# Fitting a nanobody to a BsuPI domain

How does a binder grip a surface where charged groups lie among small polar side chains and exposed backbone? Polar atoms that give up water need new partners, while nonpolar groups need a close fit. This is the problem posed by our site, a patch of strands and loops on a Haloferax protein containing an intracellular proteinase inhibitor BsuPI domain.

Target: MFTNRPIVDYLRYASLTVPQSISPGEQFVATLTNESTDSLTTLGKPRYMIQRLVDKGTWRNTIGVRDEYEWSSSEQILAPGDELRWEMELSANDFWGPFQRCTIHTAGTYRFIYWGFSDNDTGIALAAPFEIVE

Starting nanobody: EVQLVESGGGLVQPGGSLRLSCTASGMIYIISRMGWYRQAPGNQRELAATIGRLGTPLYADSVKGRFTISRDKNTVYLQMNSLKPEDTAVYYCHLRIYDRRGIPEDYWGQGTQVTVSS

Computed backbone of the complex, before any changes:
């Protein structure tokens, strides 16, 4: 299911790294890092989405959570400096688990969004922008 | 190709100070973490200090309050004050670097001897 949480581009305790730009179909890695001195509790890797910027300054989902998916309650704890990593290939026709591709990925401005921060962070998601360039 | 150049080790009396530096050069996209690990004779290599992209330092308990890590562009510094004989070790610079596709790789320096003896 798509989340309506406020989306921020900066958090004091975590960073989200993506390439500045990729070619269509190029594989890339997104990485979430615990930048704090404390453990960071997350709901795990599947809690991400990808959006595309449309002409009117609004974002449209391009990879989203399937409506019928039932989330597990499993938590994943990141020690300081630990990472979650996603190996991505956006031209793939199929996404498994909680995700589906909602549109084809053409040249444009996109963002990778992680929304799996648990418990004390129910209102936010962290985004990192990237470009797809021909 | 990334290359690391370390400097700043040596021999010092207990209570003294040393400053280590490590500079990365080459094709560098994004440095995620920079830091220092140390290895005393007969021991495994262990964390001394690291500093992340957002500037938050992490220290081993044995060095807190005495060591200060900082980063500036592609250079990481370790200021070591109030040195003790148990700080004697080879100190290895470590950098975790993403390439332009976001793929991480770890780079290690050749090691810098620090000896604290009375």
């Amino acid at each position: 299911m798509f989340t309506n949480r406020p989306i921020v581009d900066y958090l004091r305790y975590a960073s989200l790294t993506v390439p500045q730009s990729i070619s269509p179909g190029e594989q890339f890695v997104a990485t979430l890092t615990n930048e704090s001195t404390d453990s960071l509790t997350t709901l795990g890797k599947p809690r991400y989405m990808i959006q595309r910027l449309v002409d009117k300054g609004t974002w449209r989902n391009t990879i989203g959570v399937r409506d019928e998916y039932e989330w597990s309650s499993s938590e994943q704890i990141l020690a300081p400096g630990d990472e979650l990593r996603w190996e991505m290939e956006l031209s793939a026709n199929d996404f498994w688990g909680p995700f589906q591709r909602c549109t084809i990925h053409t040249a444009g401005t996109y963002r990778f969004i992680y929304w799996g921060f648990s418990d004390n962070d129910t209102g936010i998601a962290l985004a990192a922008p990237f470009e797809i360039v021909e | 190709e990334v290359q690391l150049v370390e400097s700043g080790g040596g021999l010092v009396q207990p209570g003294g100070s040393l400053r280590l530096s490590c500079t990365a050069s080459g094709m560098i996209y994004i440095i995620s973490r920079m830091g220092w690990y140390r290895q005393a004779p007969g021991n495994q290599r262990e964390l001394a200090a690291t500093i992340g992209r957002l500037g938050t330092p992490l220290y081993a308990d044995s060095v807190k309050g005495r060591f200060t890590i900082s980063r500036d562009k592609n250079t990481v510094y370790l200021q070591m004050n109030s040195l003790k004989p148990e700080d004697t070790a080879v100190y290895y610079c470590h950098l975790r670097i993403y390439d332009r596709r976001g793929i991480p790789e770890d780079y290690w320096g050749q090691g810098t001897q620090v000896t604290v003896s009375s």

All structures and binding effects described here are predicted by computation, not measured. Numbering is sequential along each chain, with no antibody scheme. Every replacement is in the binder's CDR loops, and each mutant is built on and compared with the reference, the best design so far.

## Mutant 1

Is the mutant with Leu54→Arg and Thr56→Val the better binder?

Prediction: Yes, it is better and becomes the reference. In CDR2, Arg54 keeps leucine's contacts with target Ser15 and Glu35, reaches Tyr10 and Arg12, and hydrogen-bonds to the backbone of Leu11 and Ala14. Val56 gives up threonine's bond to the target's Glu35 backbone, while binder Tyr98 gains one to target Thr33. Arginine's reach may help, but neither replacement is tested alone.

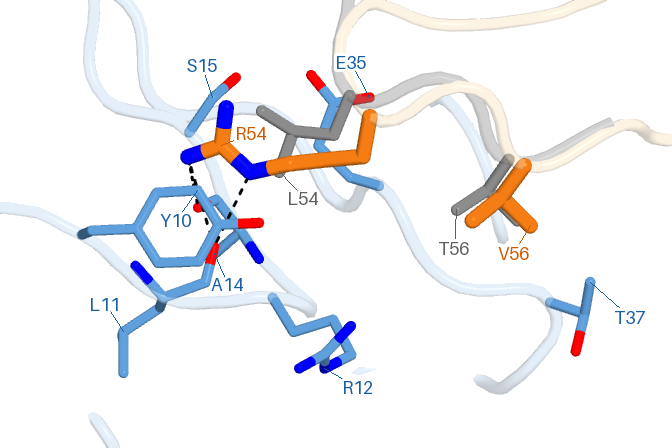
Leu54→Arg and Thr56→Val near target Leu11, Ala14 and Glu35, with old side chains gray, new ones orange and target residues blue. Here and below, any dashes link polar atoms that lie close in one sampled model; the text follows the consensus of the predictions, so the two can differ.

## Mutant 2

How does Ile30→Leu with Leu58→Thr compare with the reference in affinity?

Prediction: It falls far short. Either residue at CDR1 position 30 only grazes target Thr17. In CDR2, Leu58 rests against target Thr37 and Pro80, whereas the smaller, more polar threonine just brushes Pro80. Losing that nonpolar contact may contribute, as may the loss of binder Tyr98's bond to target Thr33.

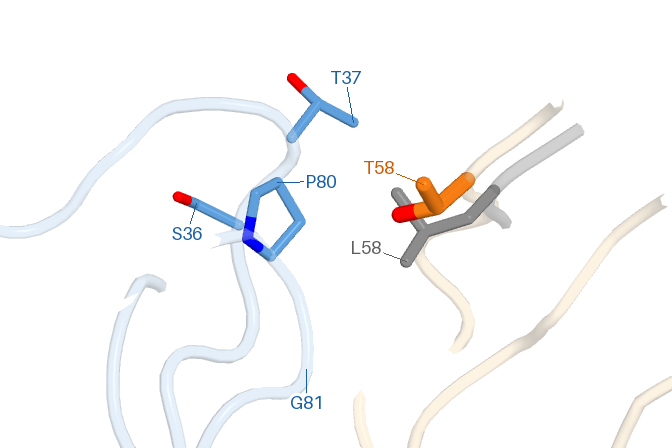
Leu58→Thr near target Thr37 and Pro80.

## Mutant 3

Does Arg33→Thr improve or worsen binding?

Prediction: It worsens it greatly. Arg33 in CDR1 forms a salt bridge with target Glu35 and lies against Gly81. The mutant cannot be placed reliably on the target, probably because threonine has neither the charge nor the length for this role.

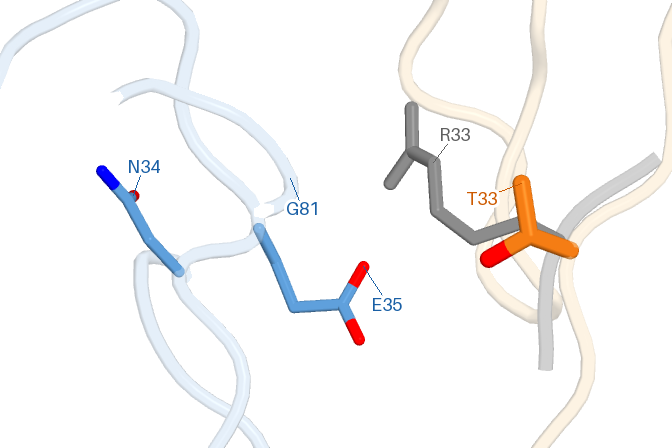
Arg33→Thr, overlaid on the reference pose, near target Glu35 and Gly81.

## Mutant 4

If we introduce Ile30→Asn, Leu58→Gln and Arg101→Lys, does binding go down?

Prediction: Yes, it drops sharply, and no dependable complex emerges. Glutamine puts a polar amide where Leu58 meets target Pro80, and position 30 also turns polar. In CDR3, Arg101 lies against target Glu26 and pairs backbone to backbone with Val29. Lysine preserves its charge, but the three effects cannot be separated.

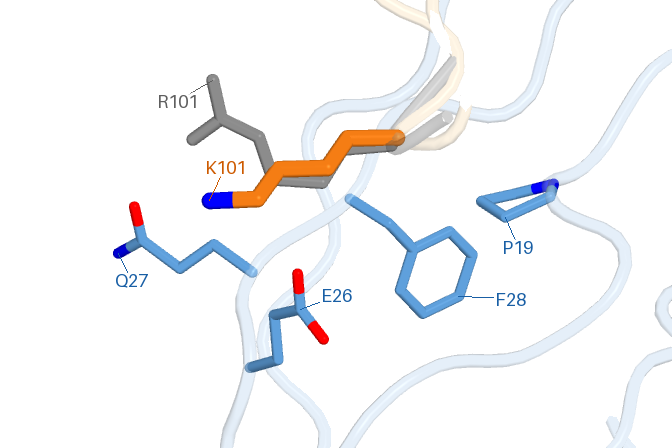
Arg101→Lys near target Glu26 and Phe28.

## Mutant 5

How does Pro57→Lys with Tyr98→Asn look for binding?

Prediction: Very poor. Position 57 stays marginal to target Thr37. In CDR3, Tyr98 covers target Thr17 and Thr31 and hydrogen-bonds to Thr33, while asparagine, apparently too short, holds no lasting contact. Binder Tyr29 and Arg53 also lose their bonds to the target's Gln20 and Glu35 backbone, respectively.

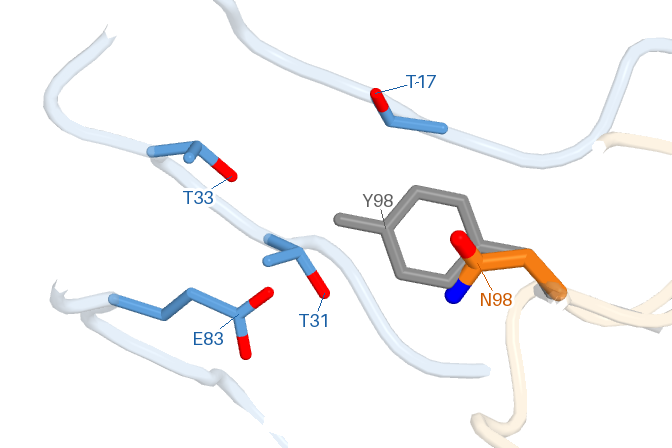
Tyr98→Asn near target Thr17, Thr31 and Thr33.

## Mutant 6

Is the Arg96→Ser mutant the better binder?

Prediction: No, it is far worse, with an uncertain binding position. Arg96 in CDR3 forms a salt bridge with target Glu83, which short, neutral serine cannot do. As the only change, this suggests that the charge pair matters.

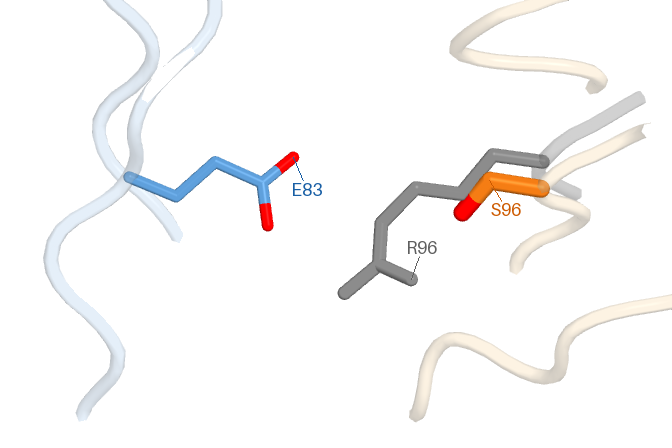
Arg96→Ser near target Glu83.

## Mutant 7

Where do Ser32→Gly, Arg54→Ser and Pro57→Glu leave affinity relative to the reference?

Prediction: Far below it, with no reliable placement. Serine lacks Arg54's reach toward target Tyr10 through Ala14. Ser32 and Pro57 only skim target Glu83 and Thr37, respectively, but adding glycine and removing proline could loosen their loops.

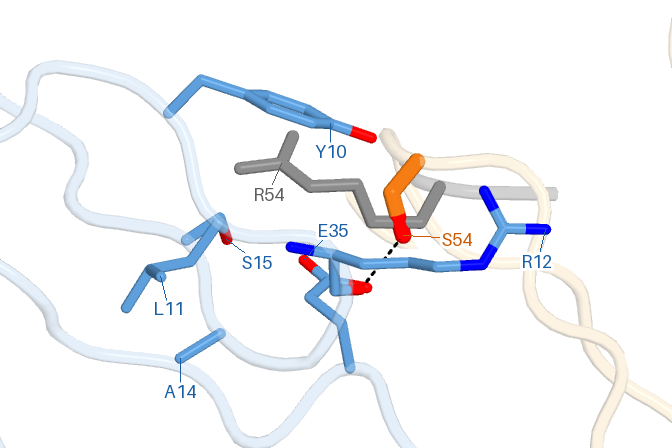
Arg54→Ser near target Tyr10, Leu11 and Ala14.

## Mutant 8

Do Tyr29→Asn, Arg100→Asn and Gly102→Asn improve or worsen binding?

Prediction: They worsen it substantially. In CDR3, Asn102 makes contacts that glycine lacks, hydrogen-bonding to target Thr31 and the backbone of Thr17 and Val29. However, Arg100's salt bridge to target Glu26 disappears, as does the bond from CDR1 Tyr29 to the target's Gln20 backbone. New hydrogen bonds need not add up to a better interface.

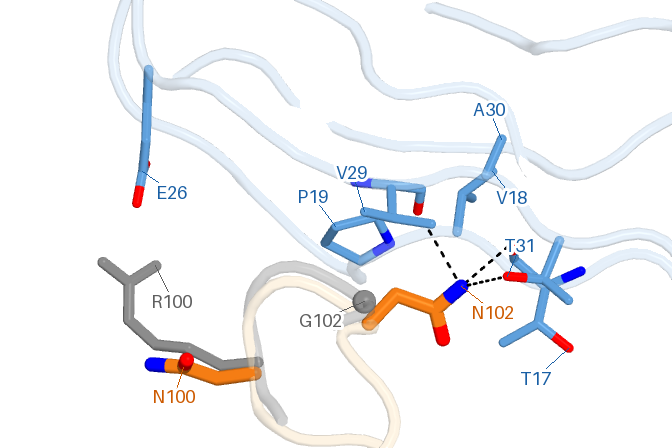
Gly102→Asn and Arg100→Asn near target Thr17, Glu26, Val29 and Thr31.

## Mutant 9

With Arg33→Gly and Ile103→Leu, does binding go down?

Prediction: Yes, steeply, and the complex is poorly defined. Ile103 in CDR3 has only a glancing contact with target Val29, and leucine is chemically similar. Glycine removes Arg33's salt bridge to target Glu35, the likelier cause given mutant 3.

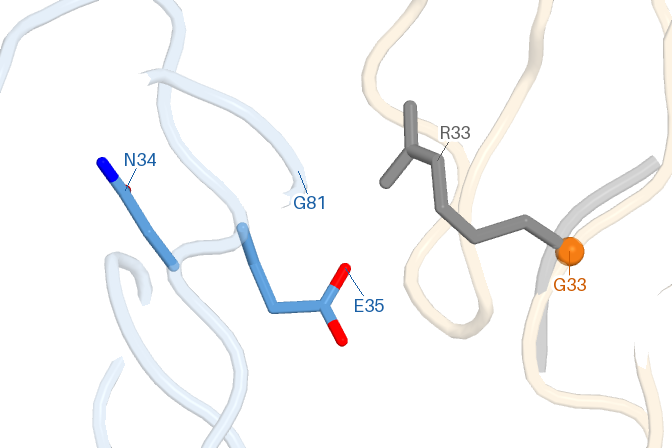
Arg33→Gly, overlaid on the reference pose, near target Glu35 and Gly81.

## Mutant 10

How does Val56→Ile with Pro104→Met look for binding?

Prediction: Poor; binding deteriorates. Ile56 reaches target Arg12, where valine only skims Glu35 through Thr37. In CDR3, Met104 lies against target Arg85 as proline does. Binder Tyr98 loses its bond to target Thr33, but the contacts otherwise explain little.

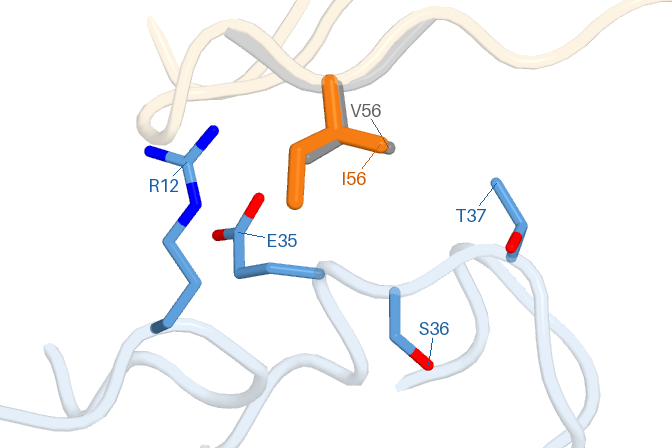
Val56→Ile near target Arg12 and Glu35.

## Mutant 11

Is the Ile103→Tyr mutant the better binder?

Prediction: Yes, and it becomes the reference. Where isoleucine just brushes target Val29, tyrosine settles against both Phe28 and Val29. Its broad ring probably covers this stretch of strand more fully, and the gain belongs to this replacement alone.

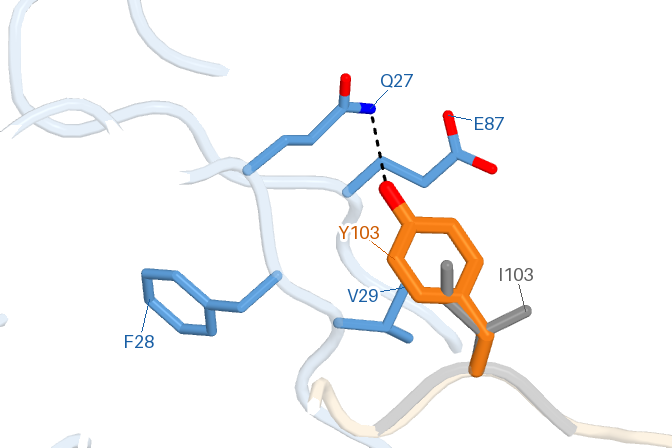
Ile103→Tyr near target Phe28, Val29 and Glu87.

## Mutant 12

How does the mutant with Tyr29→Phe, Tyr98→Leu and Gly102→Val compare in affinity?

Prediction: It falls far short of the reference and finds no convincing position. Leucine cannot reproduce Tyr98's hydrogen bonds to target Thr33 and Glu83. Valine may crowd the spot where Gly102 approaches target Pro19, Val29 and Thr31. Phenylalanine removes the hydroxyl of Tyr29, here only loosely touching target Gln20.

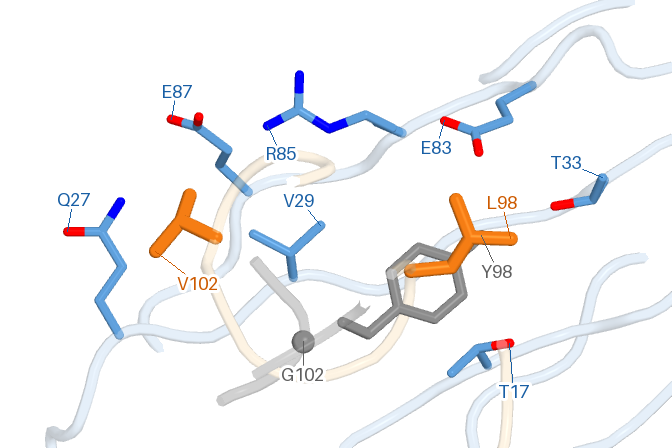
Tyr98→Leu and Gly102→Val, overlaid on the reference pose, near target Thr17, Val29, Thr33 and Glu83.

## Mutant 13

Do Pro57→His and Arg100→Lys improve or worsen binding?

Prediction: They worsen it greatly. Although still positive, Lys100 loses the salt bridge to target Glu26, suggesting that arginine's length and forked tip matter. His57 remains peripheral to target Thr37, yet binder Arg53 loses its backbone bond to target Glu35. That also happens in mutant 5, so proline may help shape CDR2.

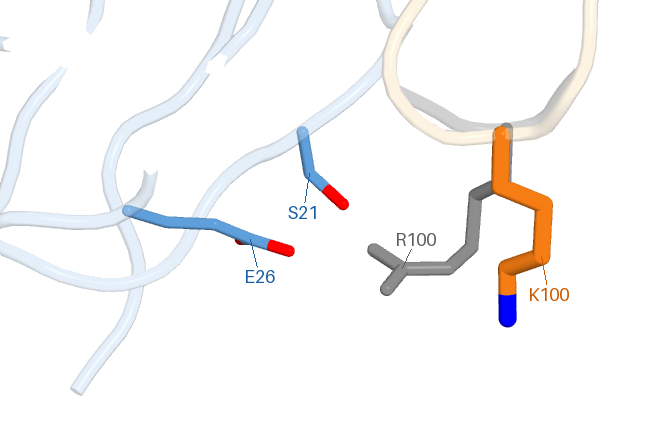
Arg100→Lys near target Ser21 and Glu26.

## Mutant 14

If we introduce Arg54→Ser, Tyr98→Ala and Arg101→Glu, does binding go down?

Prediction: Yes, it drops heavily, leaving no trustworthy complex. The mutant gives up Arg54's bonds to the target backbone and Tyr98's ring over target Thr17 and Thr31. It also puts a negative charge where Arg101 meets target Glu26, inviting repulsion. Any of these could contribute.

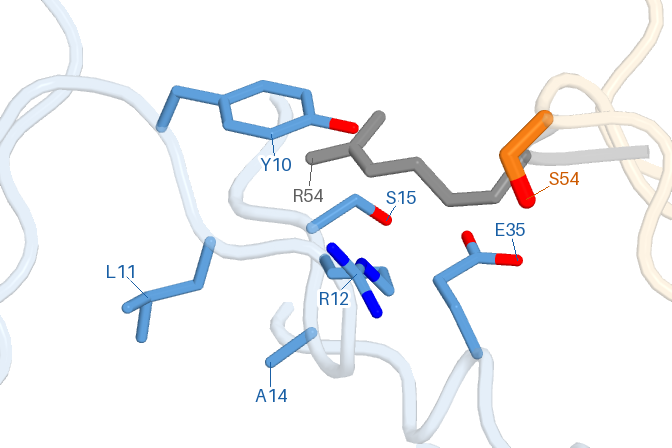
Arg54→Ser, overlaid on the reference pose, near target Leu11, Ala14 and Glu35.

## Mutant 15

How do Arg54→Lys, Leu58→Phe and Tyr103→Val look for binding?

Prediction: Very poor. Lys54 keeps the bonds to the target's Leu11 and Ala14 backbone but loses Arg12. Phe58 keeps target Pro80 but loses Thr37. Val103 only grazes target Val29, undoing the aromatic contact from mutant 11, which plausibly explains part of the decline.

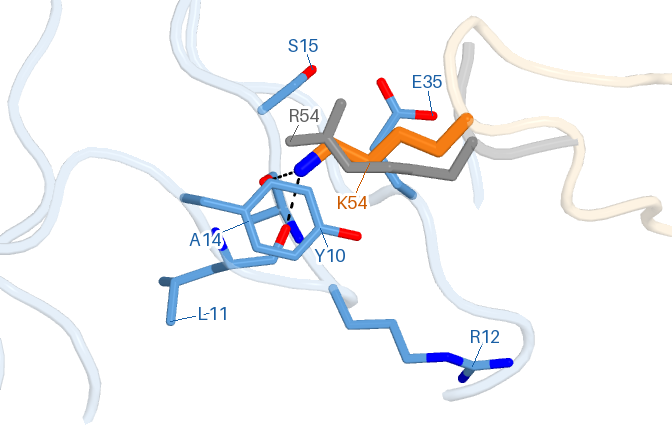
Arg54→Lys near target Leu11, Arg12 and Ala14.

## Mutant 16

Is the Pro104→Asp mutant the better binder?

Prediction: No, it is far worse, and its placement is unresolved. Pro104 rests against target Arg85, so aspartate might seem a natural partner. However, target Glu83 is also nearby, and proline's ring may supply nonpolar contact or loop rigidity that aspartate lacks.

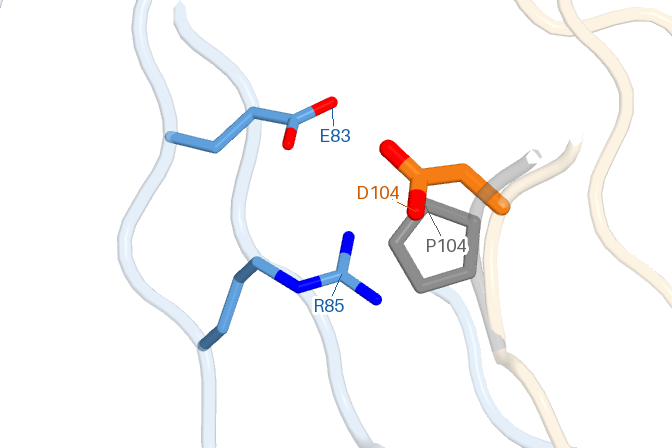
Pro104→Asp near target Glu83 and Arg85.

## Mutant 17

How does the mutant with Ser32→Ala, Gly52→Leu and Arg54→Leu compare in affinity?

Prediction: It outperforms the reference and takes its place. In CDR2, Leu52 fills space against target Glu35 and Gly81, where glycine hardly makes contact. Leu54, the starting residue, gives up arginine's bonds to target Leu11 and Ala14 but lies against Ser15 and Glu35, bonding to the latter through its own backbone. Ala32 has no persistent contact.

Elsewhere, binder Arg33 gains a salt bridge to target Glu83 and a bond to the Gly81 backbone, and binder Arg100 bonds to the target's Ser21 backbone. A snugger fit around Glu35 may be responsible, though no replacement is isolated.

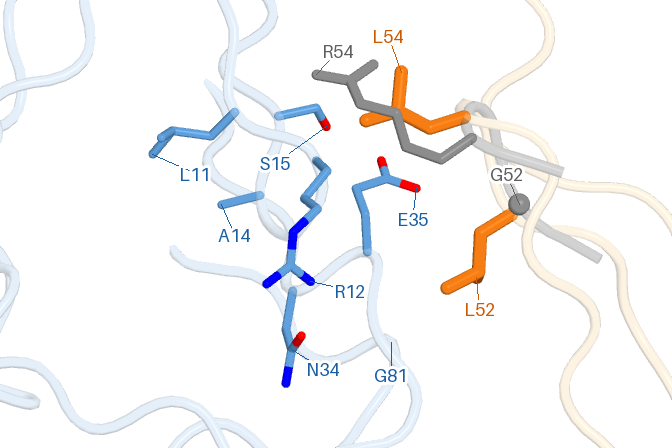
Arg54→Leu and Gly52→Leu near target Ser15, Glu35 and Gly81.

## What this target wants

The best design is mutant 17, which carries Ser32→Ala, Gly52→Leu, Thr56→Val and Ile103→Tyr relative to the start. It is predicted to bind far better than the starting nanobody, and its interface is modelled with confidence.

Final nanobody: EVQLVESGGGLVQPGGSLRLSCTASGMIYIIARMGWYRQAPGNQRELAATILRLGVPLYADSVKGRFTISRDKNTVYLQMNSLKPEDTAVYYCHLRIYDRRGYPEDYWGQGTQVTVSS

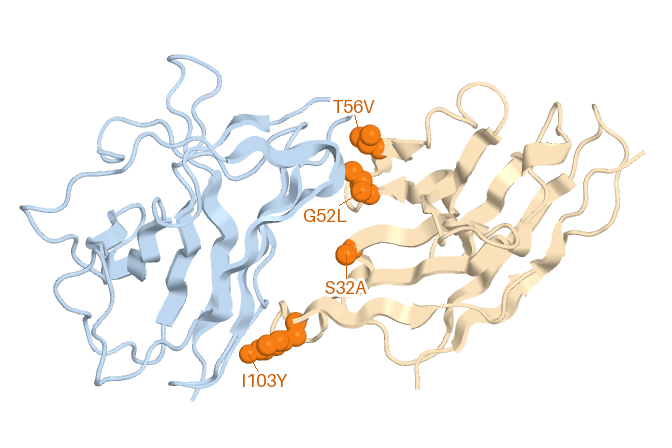
The final complex, with the target pale blue, the binder pale orange and side chains that differ from the start as orange spheres.

The predictions favor arginines facing the target's glutamates: binder Arg33 and Arg96 at Glu83, and binder Arg100 and Arg101 at Glu26. Single replacements support the first two most directly.

They also favor tyrosines across the strands. Binder Tyr98 covers target Thr17 and Thr31 and bonds to Glu83, while binder Tyr103 covers target Phe28 and Val29 and, in the final model, bonds to Glu87. Binder Tyr29 and Arg53 add hydrogen bonds to target Gln20 and Thr17, respectively.

In CDR2, the favored design has nonpolar side chains at 52, 54 and 56 around target Glu35, and Leu58 against target Thr37 and Pro80. Position 54 can also accommodate arginine.

The predictions disfavor shortening the key arginines or tyrosines and placing aspartate at 104. With less certainty, because those replacements come in groups, they also disfavor swapping arginine for lysine or disturbing binder Pro57, Leu58 and Gly102.